A binder at this site on a Verrucomicrobiota nucleotidyltransferase has to satisfy two kinds of chemistry at once. A helical face rich in phenylalanine and methionine offers greasy surface with few hydrogen-bond partners, while the neighbouring strands present acidic side chains and exposed backbone. The binder is a nanobody, with residues numbered sequentially along each chain rather than by an antibody scheme. All structures and binding effects here are model predictions, and experiments might show something different.

Target sequence: MKNKHTILQIIRGIEPEIRDFGVANLWMFGSAARDETIIHDVDFLVEFVDRPSFMAFMNLKFFLEEKIGMPVDLFTKQSCPDRFMRRIKSDLLHVA

Starting nanobody: QVQLQESGGGLVQAGGSLRLSCAVSGSSFIPYATDWYRQAPGKQRELVASLTSGGSTEYADSVKGRFTITRDNAKNTVYLQMNSLKPEDTAVYYCHAAYDNDRRPGNFIFYWGQGTQVTVSS

In silico complex, binder last:
Amino acid sequence: MKNKHTILQIIRGIEPEIRDFGVANLWMFGSAARDETIIHDVDFLVEFVDRPSFMAFMNLKFFLEEKIGMPVDLFTKQSCPDRFMRRIKSDLLHVA
Amino acid sequence: QVQLQESGGGLVQAGGSLRLSCAVSGSSFIPYATDWYRQAPGKQRELVASLTSGGSTEYADSVKGRFTITRDNAKNTVYLQMNSLKPEDTAVYYCHAAYDNDRRPGNFIFYWGQGTQVTVSS
């Protein structure tokens, strides 16, 4: 089980690889971003430079899971409805 | 509950062919994507082929030109045709489905099959 600080250190260490997936911006949200005592999943919102294929999206998800060692829920900014974005807005932490 | 059942694995000589099947049951909804993964002993799993509900296909470089993913909507079954098999293709092959997550829009719910062994002998 990793905490917010450790997850952020890992992300900083892999930023070039994240960019190689075509990521423009990455945000963390949810229990990990709030640094809750129990974190089951790490939630990320991703914005790609260009629309990714499904395979590219899944490869990024698995890459993040491998490096973090925790389950990752990956959401594309382009696919999220406005009401969902408003709900998570206060939790968003820009991490890459 | 959504269940994925693989079949068609087995032992084949290098240069041979196999067709894997993945039958999807427990839902009338078409998944956003159905995929094939493989994992050899001591290696990380690899996404080798993907087919979206819209008909888009994508392949890992290691299998391009040799593997073909298709769907039979009447049978709710996805196939992986594997031609020109190499010993390096030896792995457990897993069917995987991604469904839209109504509770978390922009996210997926994933289901895995149990896997089917493919062994390619020289």

At the start, the nanobody's Tyr32, Ala33, Asp35, Ala98 and Phe108 surround target Phe54. Framework residues Tyr37, Arg45 and Leu47 lie against the same helix, with Arg45 forming a salt bridge to target Glu65 and Gln44 a hydrogen bond to target Glu66. CDR3 reaches across to the strands. Each trial is compared with the parent, meaning the best design so far.

The first trial, F110W, changes a CDR3 phenylalanine that rests against target Met58 and Lys61. Predicted affinity falls sharply. The complex can no longer be modelled with confidence, so there are no new contacts to read, but the fused rings of tryptophan may be too bulky for this spot beside the helix. The starting design remains the parent.

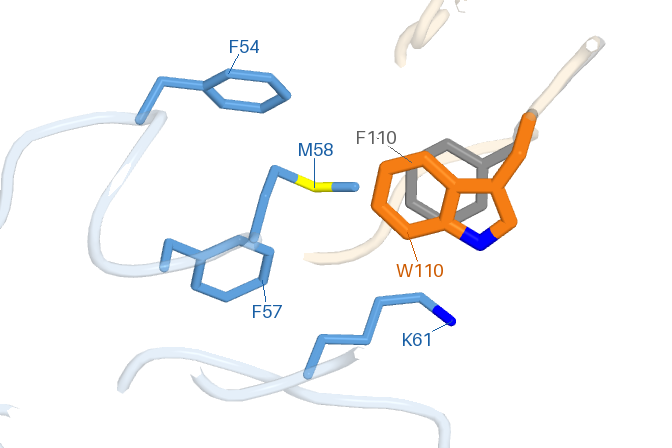
F110W is shown beside target Phe54, Phe57, Met58 and Lys61, with the old side chain in gray, the new one in orange and the target's residues in blue. The close-ups each come from a single predicted structure, whose polar contacts are dashed; the description keeps to bonds found in a majority of the models.

D35V replaces a CDR1 aspartate that lies against target Phe54. Predicted affinity rises, and this design becomes the parent. Valine keeps the Phe54 contact and adds target Met58, while the nanobody's Leu47 now meets target Asn59 and Phe62. Burying a carboxylate against nonpolar groups strips away its water with little in return, so a compact hydrocarbon of similar size probably removes that cost.

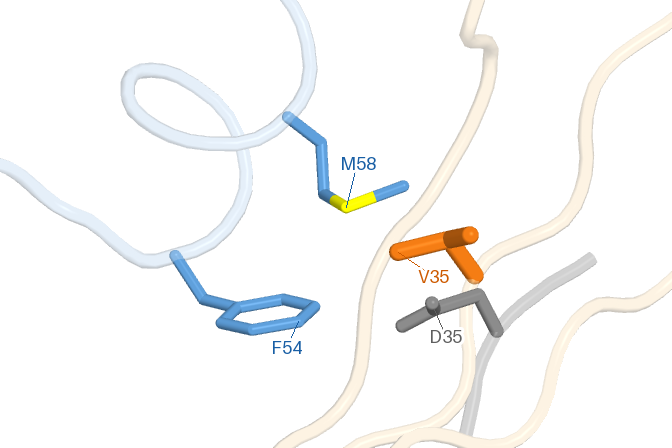
D35V is shown with target Phe54 and Met58.

In CDR2, T52L alters a threonine that only grazes target Phe54. Predicted affinity holds level, and the replacement is not kept. Leucine does settle against the ring, but the nanobody's Val35 loses target Met58, and the backbone hydrogen bond from its Gly106 to target Thr76 disappears. The gain and the losses may cancel.

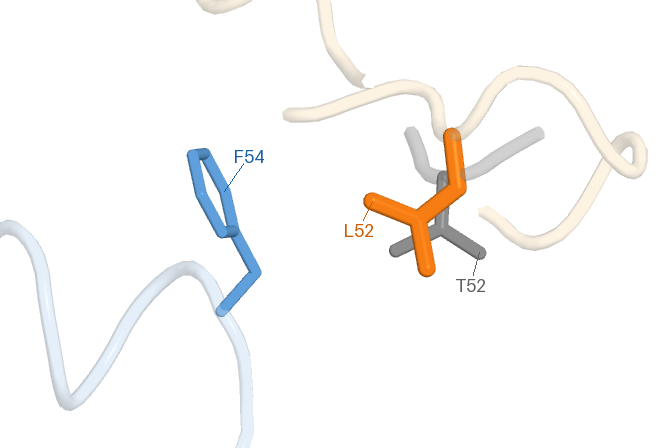
T52L is shown next to target Phe54.

Y32F/V35Y changes two CDR1 residues that touch target Phe54, with Val35 also reaching target Met58. The result is a large fall in predicted affinity, and the pair is dropped. No reliable binding arrangement emerges. Forcing a tyrosine into the space of a valine seems more disruptive than removing a hydroxyl at position 32, although this trial cannot separate the two.

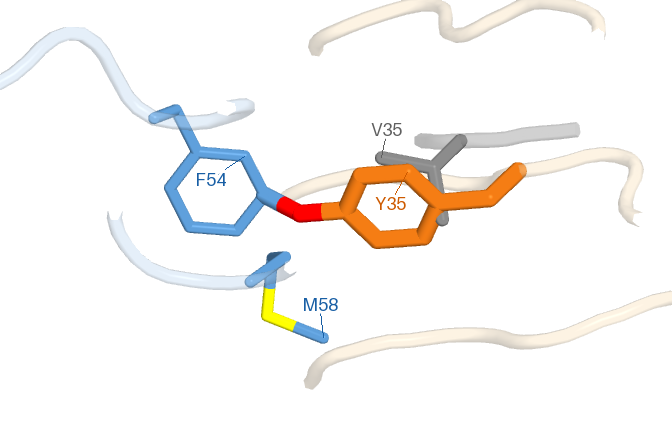
V35Y is shown with target Phe54 and Met58.

Y32V/R104M removes the CDR1 ring that leans on target Phe54, along with a CDR3 arginine that forms salt bridges to target Asp43 and Asp73 and lies against target Phe75. Predicted affinity is essentially unchanged, so the parent stays. Val32 makes no consistent contact, and Met104 keeps only Phe75. Unless the replacements offset each other, neither the ring nor the charge is essential. Salt bridges near solvent often contribute little, because water serves the separated charges almost as well.

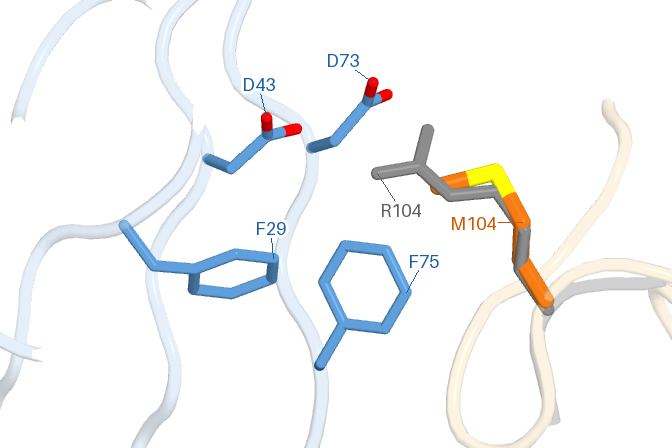
R104M is shown among target Phe29, Asp43, Asp73 and Phe75.

Y59M exchanges a CDR2 tyrosine that just brushes target Met55. Predicted affinity does not move appreciably, and tyrosine is retained. Methionine makes the same glancing contact, which suggests that this position is too peripheral for the exchange to matter.

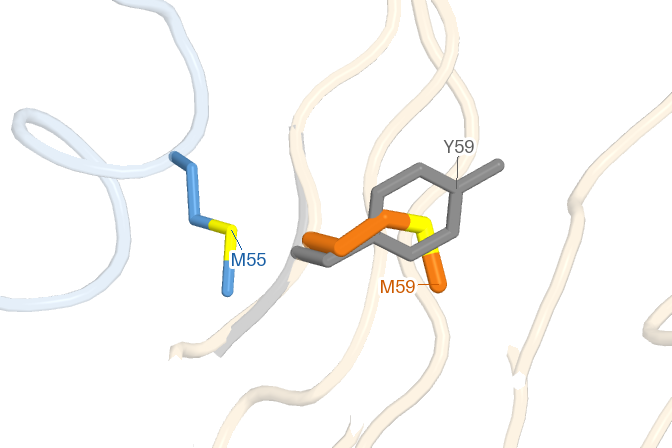
Y59M is shown near target Met55.

R104G strips away the whole side chain that pairs with target Asp43 and Asp73 and covers target Phe75. Predicted affinity falls, and the arginine stays. Glycine only skims target Phe75 and Phe84. The nanobody's Pro105 picks up target Cys80 and Phe84, but its Gly106 loses the backbone hydrogen bond to target Thr76. Since methionine was tolerated here alongside Y32V, the likely costs are lost coverage of Phe75 and a floppier loop, more than lost charge.

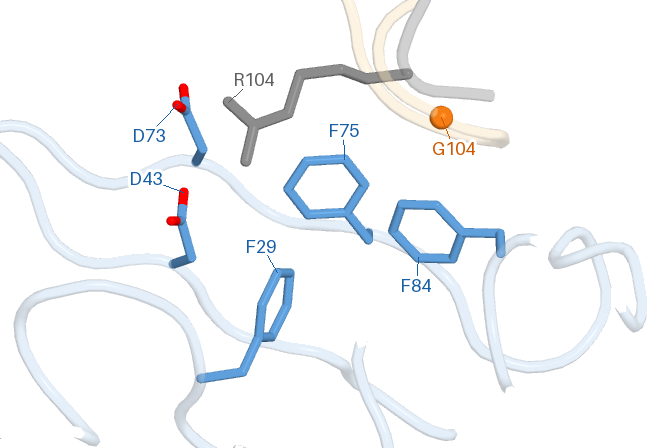
R104G is shown with target Phe29, Asp43, Asp73, Phe75 and Phe84.

F108Y adds a hydroxyl to the CDR3 ring that sits against target Phe54 and Phe57. Predicted affinity stays about where it was, and the replacement is not carried forward. Tyrosine touches the same target rings, so the aromatic surface appears to do the work while the hydroxyl is simply accommodated.

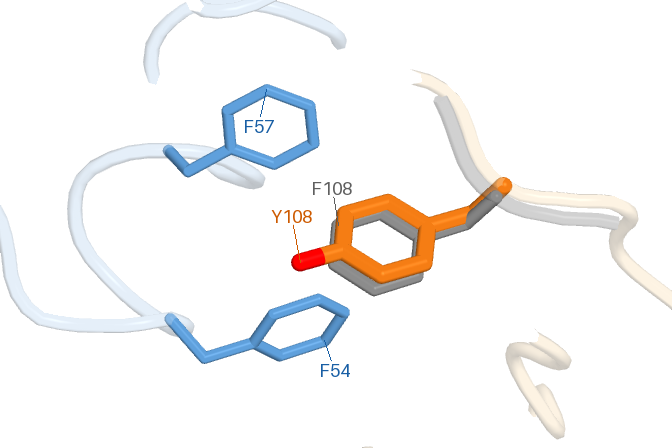
F108Y is shown against target Phe54 and Phe57.

A33L enlarges a CDR1 alanine whose methyl group contacts target Phe54. Predicted affinity falls steeply, leaving the parent in place. The modelled binding position becomes uncertain. Leucine suits phenylalanine chemically, but the alanine already reaches the ring, so the extra carbons probably have nowhere to go.

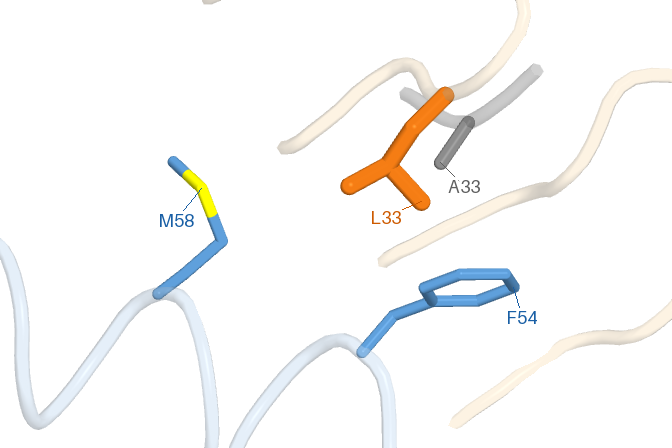
A33L is shown with target Phe54 and Met58.

E58F replaces a CDR2 glutamate that hydrogen-bonds to target Ser53 and lies along target Met55. A large fall in predicted affinity follows, and the glutamate is kept. There is no trustworthy model of this complex. Phenylalanine cannot accept the serine's hydrogen bond, and its rigid ring may also fit poorly where a flexible chain lay.

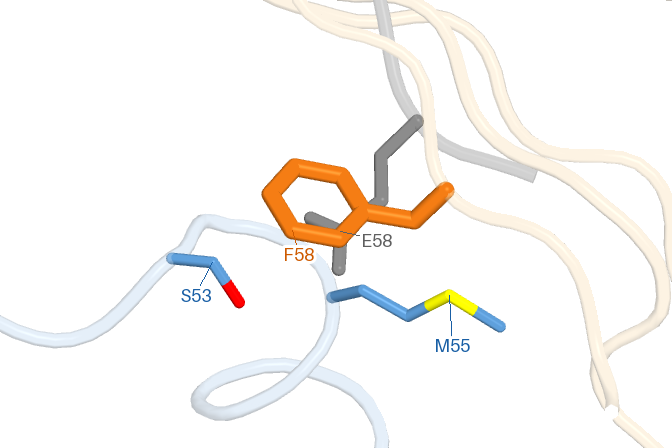
E58F is shown beside target Ser53 and Met55.

F110H puts a smaller, more polar ring in place of the CDR3 phenylalanine that contacts target Met58 and Lys61. Predicted affinity is little changed, and the parent stands. Histidine holds both contacts. Elsewhere in the nanobody, His96 gains target Met58 as Val35 loses it, and Trp112 meets target Lys61 and Phe62. Together with the tryptophan result, this suggests that position 110 is more sensitive to bulk than to polarity.

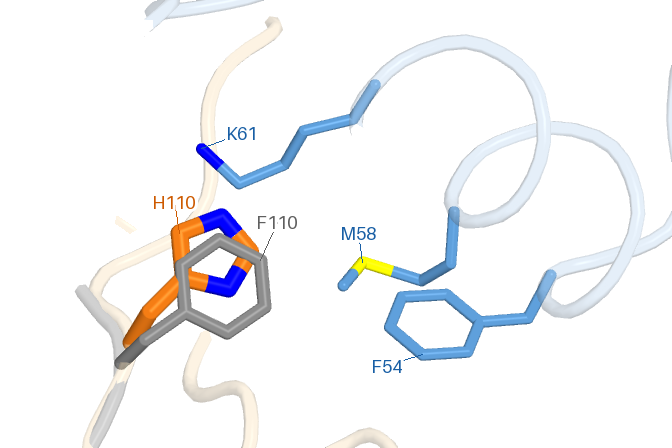
F110H is shown with target Phe54, Met58 and Lys61.

A33G/T52L removes the CDR1 methyl that touches target Phe54 and lengthens the CDR2 threonine at the edge of that ring. Predicted affinity neither rises nor falls noticeably, so neither replacement is kept. Gly33 all but loses Phe54, while Leu52 makes contact with it. As T52L alone was also neutral, shrinking position 33 appears tolerable, at least with leucine nearby.

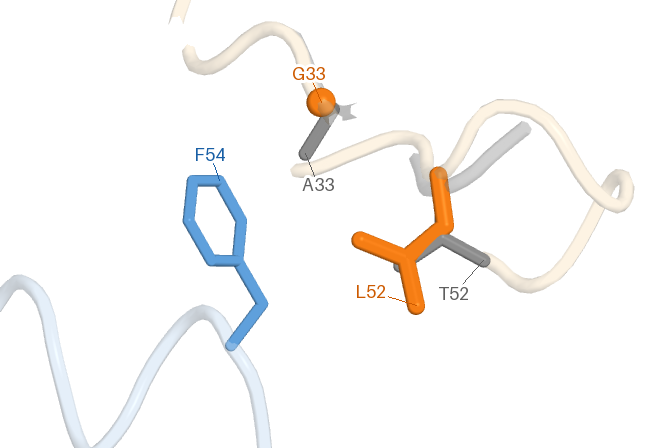
A33G and T52L are shown around target Phe54.

R104Y/P105W brings aromatic rings into CDR3, replacing the arginine that engages target Asp43, Asp73 and Phe75 and the proline that rests on target Pro81. Predicted affinity remains about the same, and the parent is unchanged. Tyr104 spreads over target Phe75, Phe84 and Arg87, and Trp105 keeps Pro81. The salt bridges are gone, as is the hydrogen bond from the nanobody's Asn107 to the backbone of target Leu74. Broader packing may be making up for those polar losses, and again an uncharged residue that covers Phe75 is tolerated.

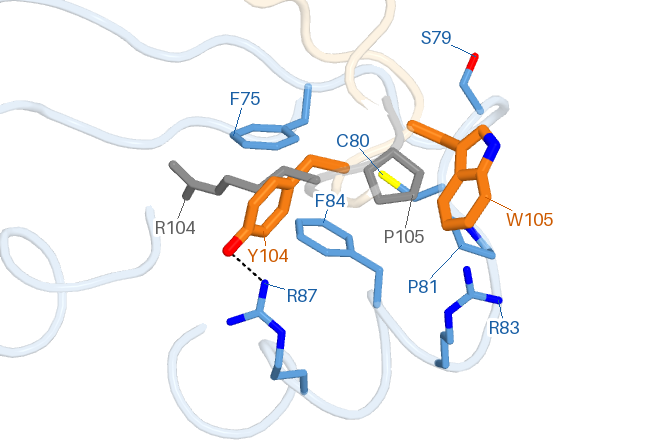
R104Y and P105W are shown with target Phe75, Ser79, Cys80, Pro81, Arg83, Phe84 and Arg87.

E58Y/F110Q changes both the CDR2 glutamate at target Ser53 and Met55 and the CDR3 ring at target Met58 and Lys61. Predicted affinity falls a long way, and the pair is discarded. The nanobody has no dependable placement on the target. Because phenylalanine at position 58 had a similar effect alone, tyrosine there could be enough to explain this, which leaves the effect of Gln110 unknown.

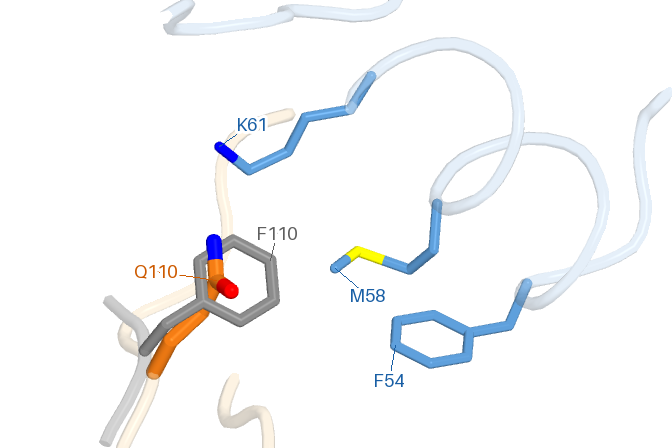
F110Q is shown with target Phe54, Met58 and Lys61.

A33T/G106R enlarges two small residues, the CDR1 alanine against target Phe54 and the CDR3 glycine whose backbone hydrogen-bonds to that of target Thr76. There is a steep fall in predicted affinity, and both are left behind. The nanobody shifts on the target. Thr33 still touches Phe54, but Arg106 lacks the backbone bond and only skirts target Leu74 and Ser79. Although the nanobody's Pro105 gains target Phe57, its Tyr32 loses Phe54, Val35 loses Met58 and Arg104 loses Asp43. Either crowding at position 33 or the loss of glycine's backbone freedom could cause the displacement.

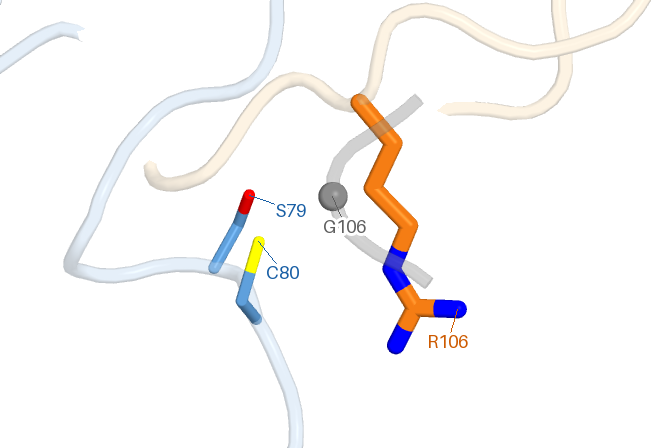
G106R is shown near target Ser79 and Cys80.

F108I swaps the CDR3 ring against target Phe54 and Phe57 for a branched aliphatic chain. Predicted affinity falls, so phenylalanine remains. Isoleucine touches the same residues, and the nanobody's Glu58 even gains a hydrogen bond to the backbone of target Met55, so the contacts alone do not explain the loss. Given that tyrosine was tolerated, a flat ring probably fits these target aromatics better.

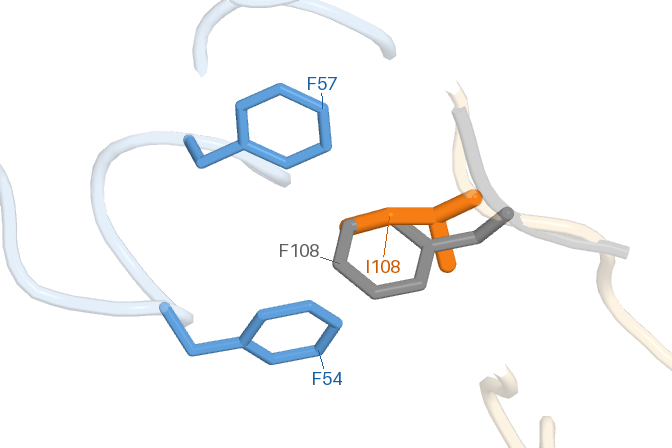
F108I is shown against target Phe54 and Phe57.

H96I replaces a histidine at the base of CDR3 that has no lasting contact with the target in the parent. Predicted affinity rises, and the design carrying D35V/H96I becomes the parent. Isoleucine meets target Phe62, which the framework's Tyr37, Arg45 and Leu47 already border. The likely benefit is that a nonpolar side chain completes the cover over this ring where a polar one contributed little.

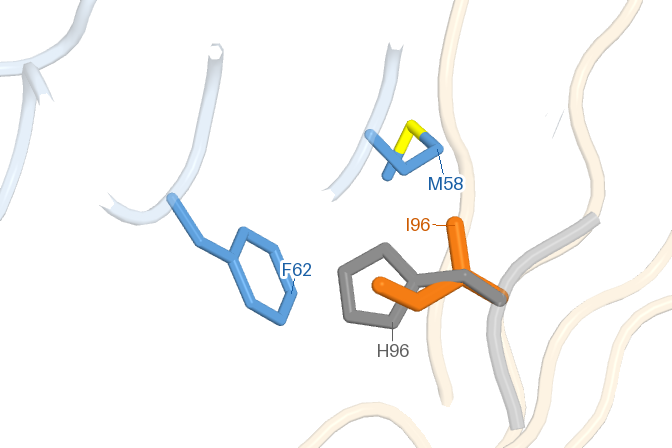
H96I is shown with target Met58 and Phe62.

N107G/F110Y changes two CDR3 residues, an asparagine that in this parent lies against target Phe75 and the phenylalanine at target Met58 and Lys61. Predicted affinity rises, and both replacements are carried forward. Gly107 makes only slight contact with target Leu74 and Phe75, Tyr110 preserves the old ring's contacts, and the nanobody's Arg104 and Pro105 both gain target Phe84. Glycine may let the loop settle closer, and tyrosine's hydroxyl may suit the polar surroundings of a lysine. Neither was tried alone, so the credit belongs to the pair.

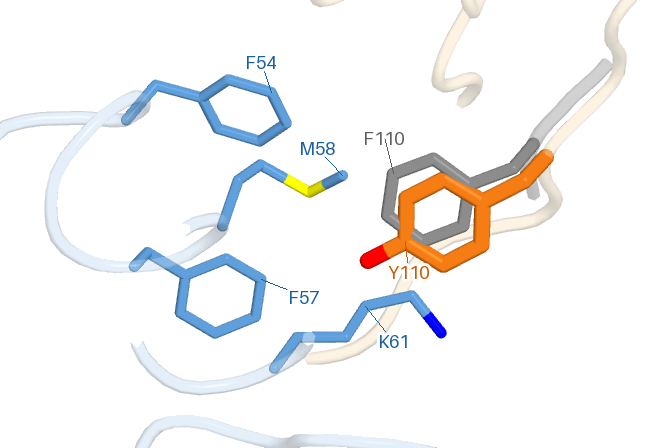
F110Y is shown with target Phe54, Phe57, Met58 and Lys61.

The best design overall is D35V/H96I/N107G/F110Y. Its predicted affinity is far higher than that of the starting nanobody, and its interface is modelled with confidence.

Final nanobody: QVQLQESGGGLVQAGGSLRLSCAVSGSSFIPYATVWYRQAPGKQRELVASLTSGGSTEYADSVKGRFTITRDNAKNTVYLQMNSLKPEDTAVYYCIAAYDNDRRPGGFIYYWGQGTQVTVSS

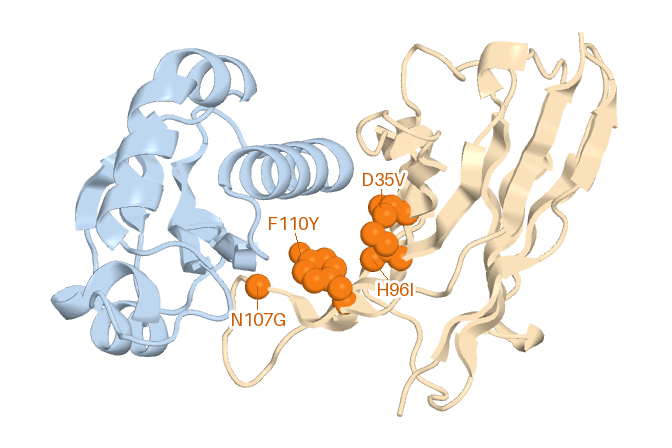
The whole final complex is shown with the target in pale blue, the nanobody in pale orange and the side chains that differ from the start as orange spheres.

The predictions favor a binder that covers the target's helical face, from Phe54 to Phe62, with closely fitted nonpolar side chains. On the nanobody, that means a very small residue at position 33, a compact hydrophobe such as valine at 35, isoleucine at 96 and an aromatic ring at 108. Position 110, against target Met58 and Lys61, accepts a single ring even if it is polar, and the best design pairs tyrosine there with glycine at 107. Toward the strands, position 104 needs enough side chain to cover target Phe75, though apparently not a charge. The nanobody's Glu58 and Gly106 are best retained, with their hydrogen bonds to target Ser53 and Thr76, although the evidence for Gly106 comes from a paired replacement.

The predictions disfavor a carboxylate against target Phe54, extra bulk at nanobody position 33 and probably 35, an aromatic ring at 58, glycine at 104, isoleucine at 108 and tryptophan at 110. The replacements tried at nanobody positions 52 and 59 offer no predicted gain. Across this site, added hydrophobic surface is favored only where its size and shape suit the space the target leaves.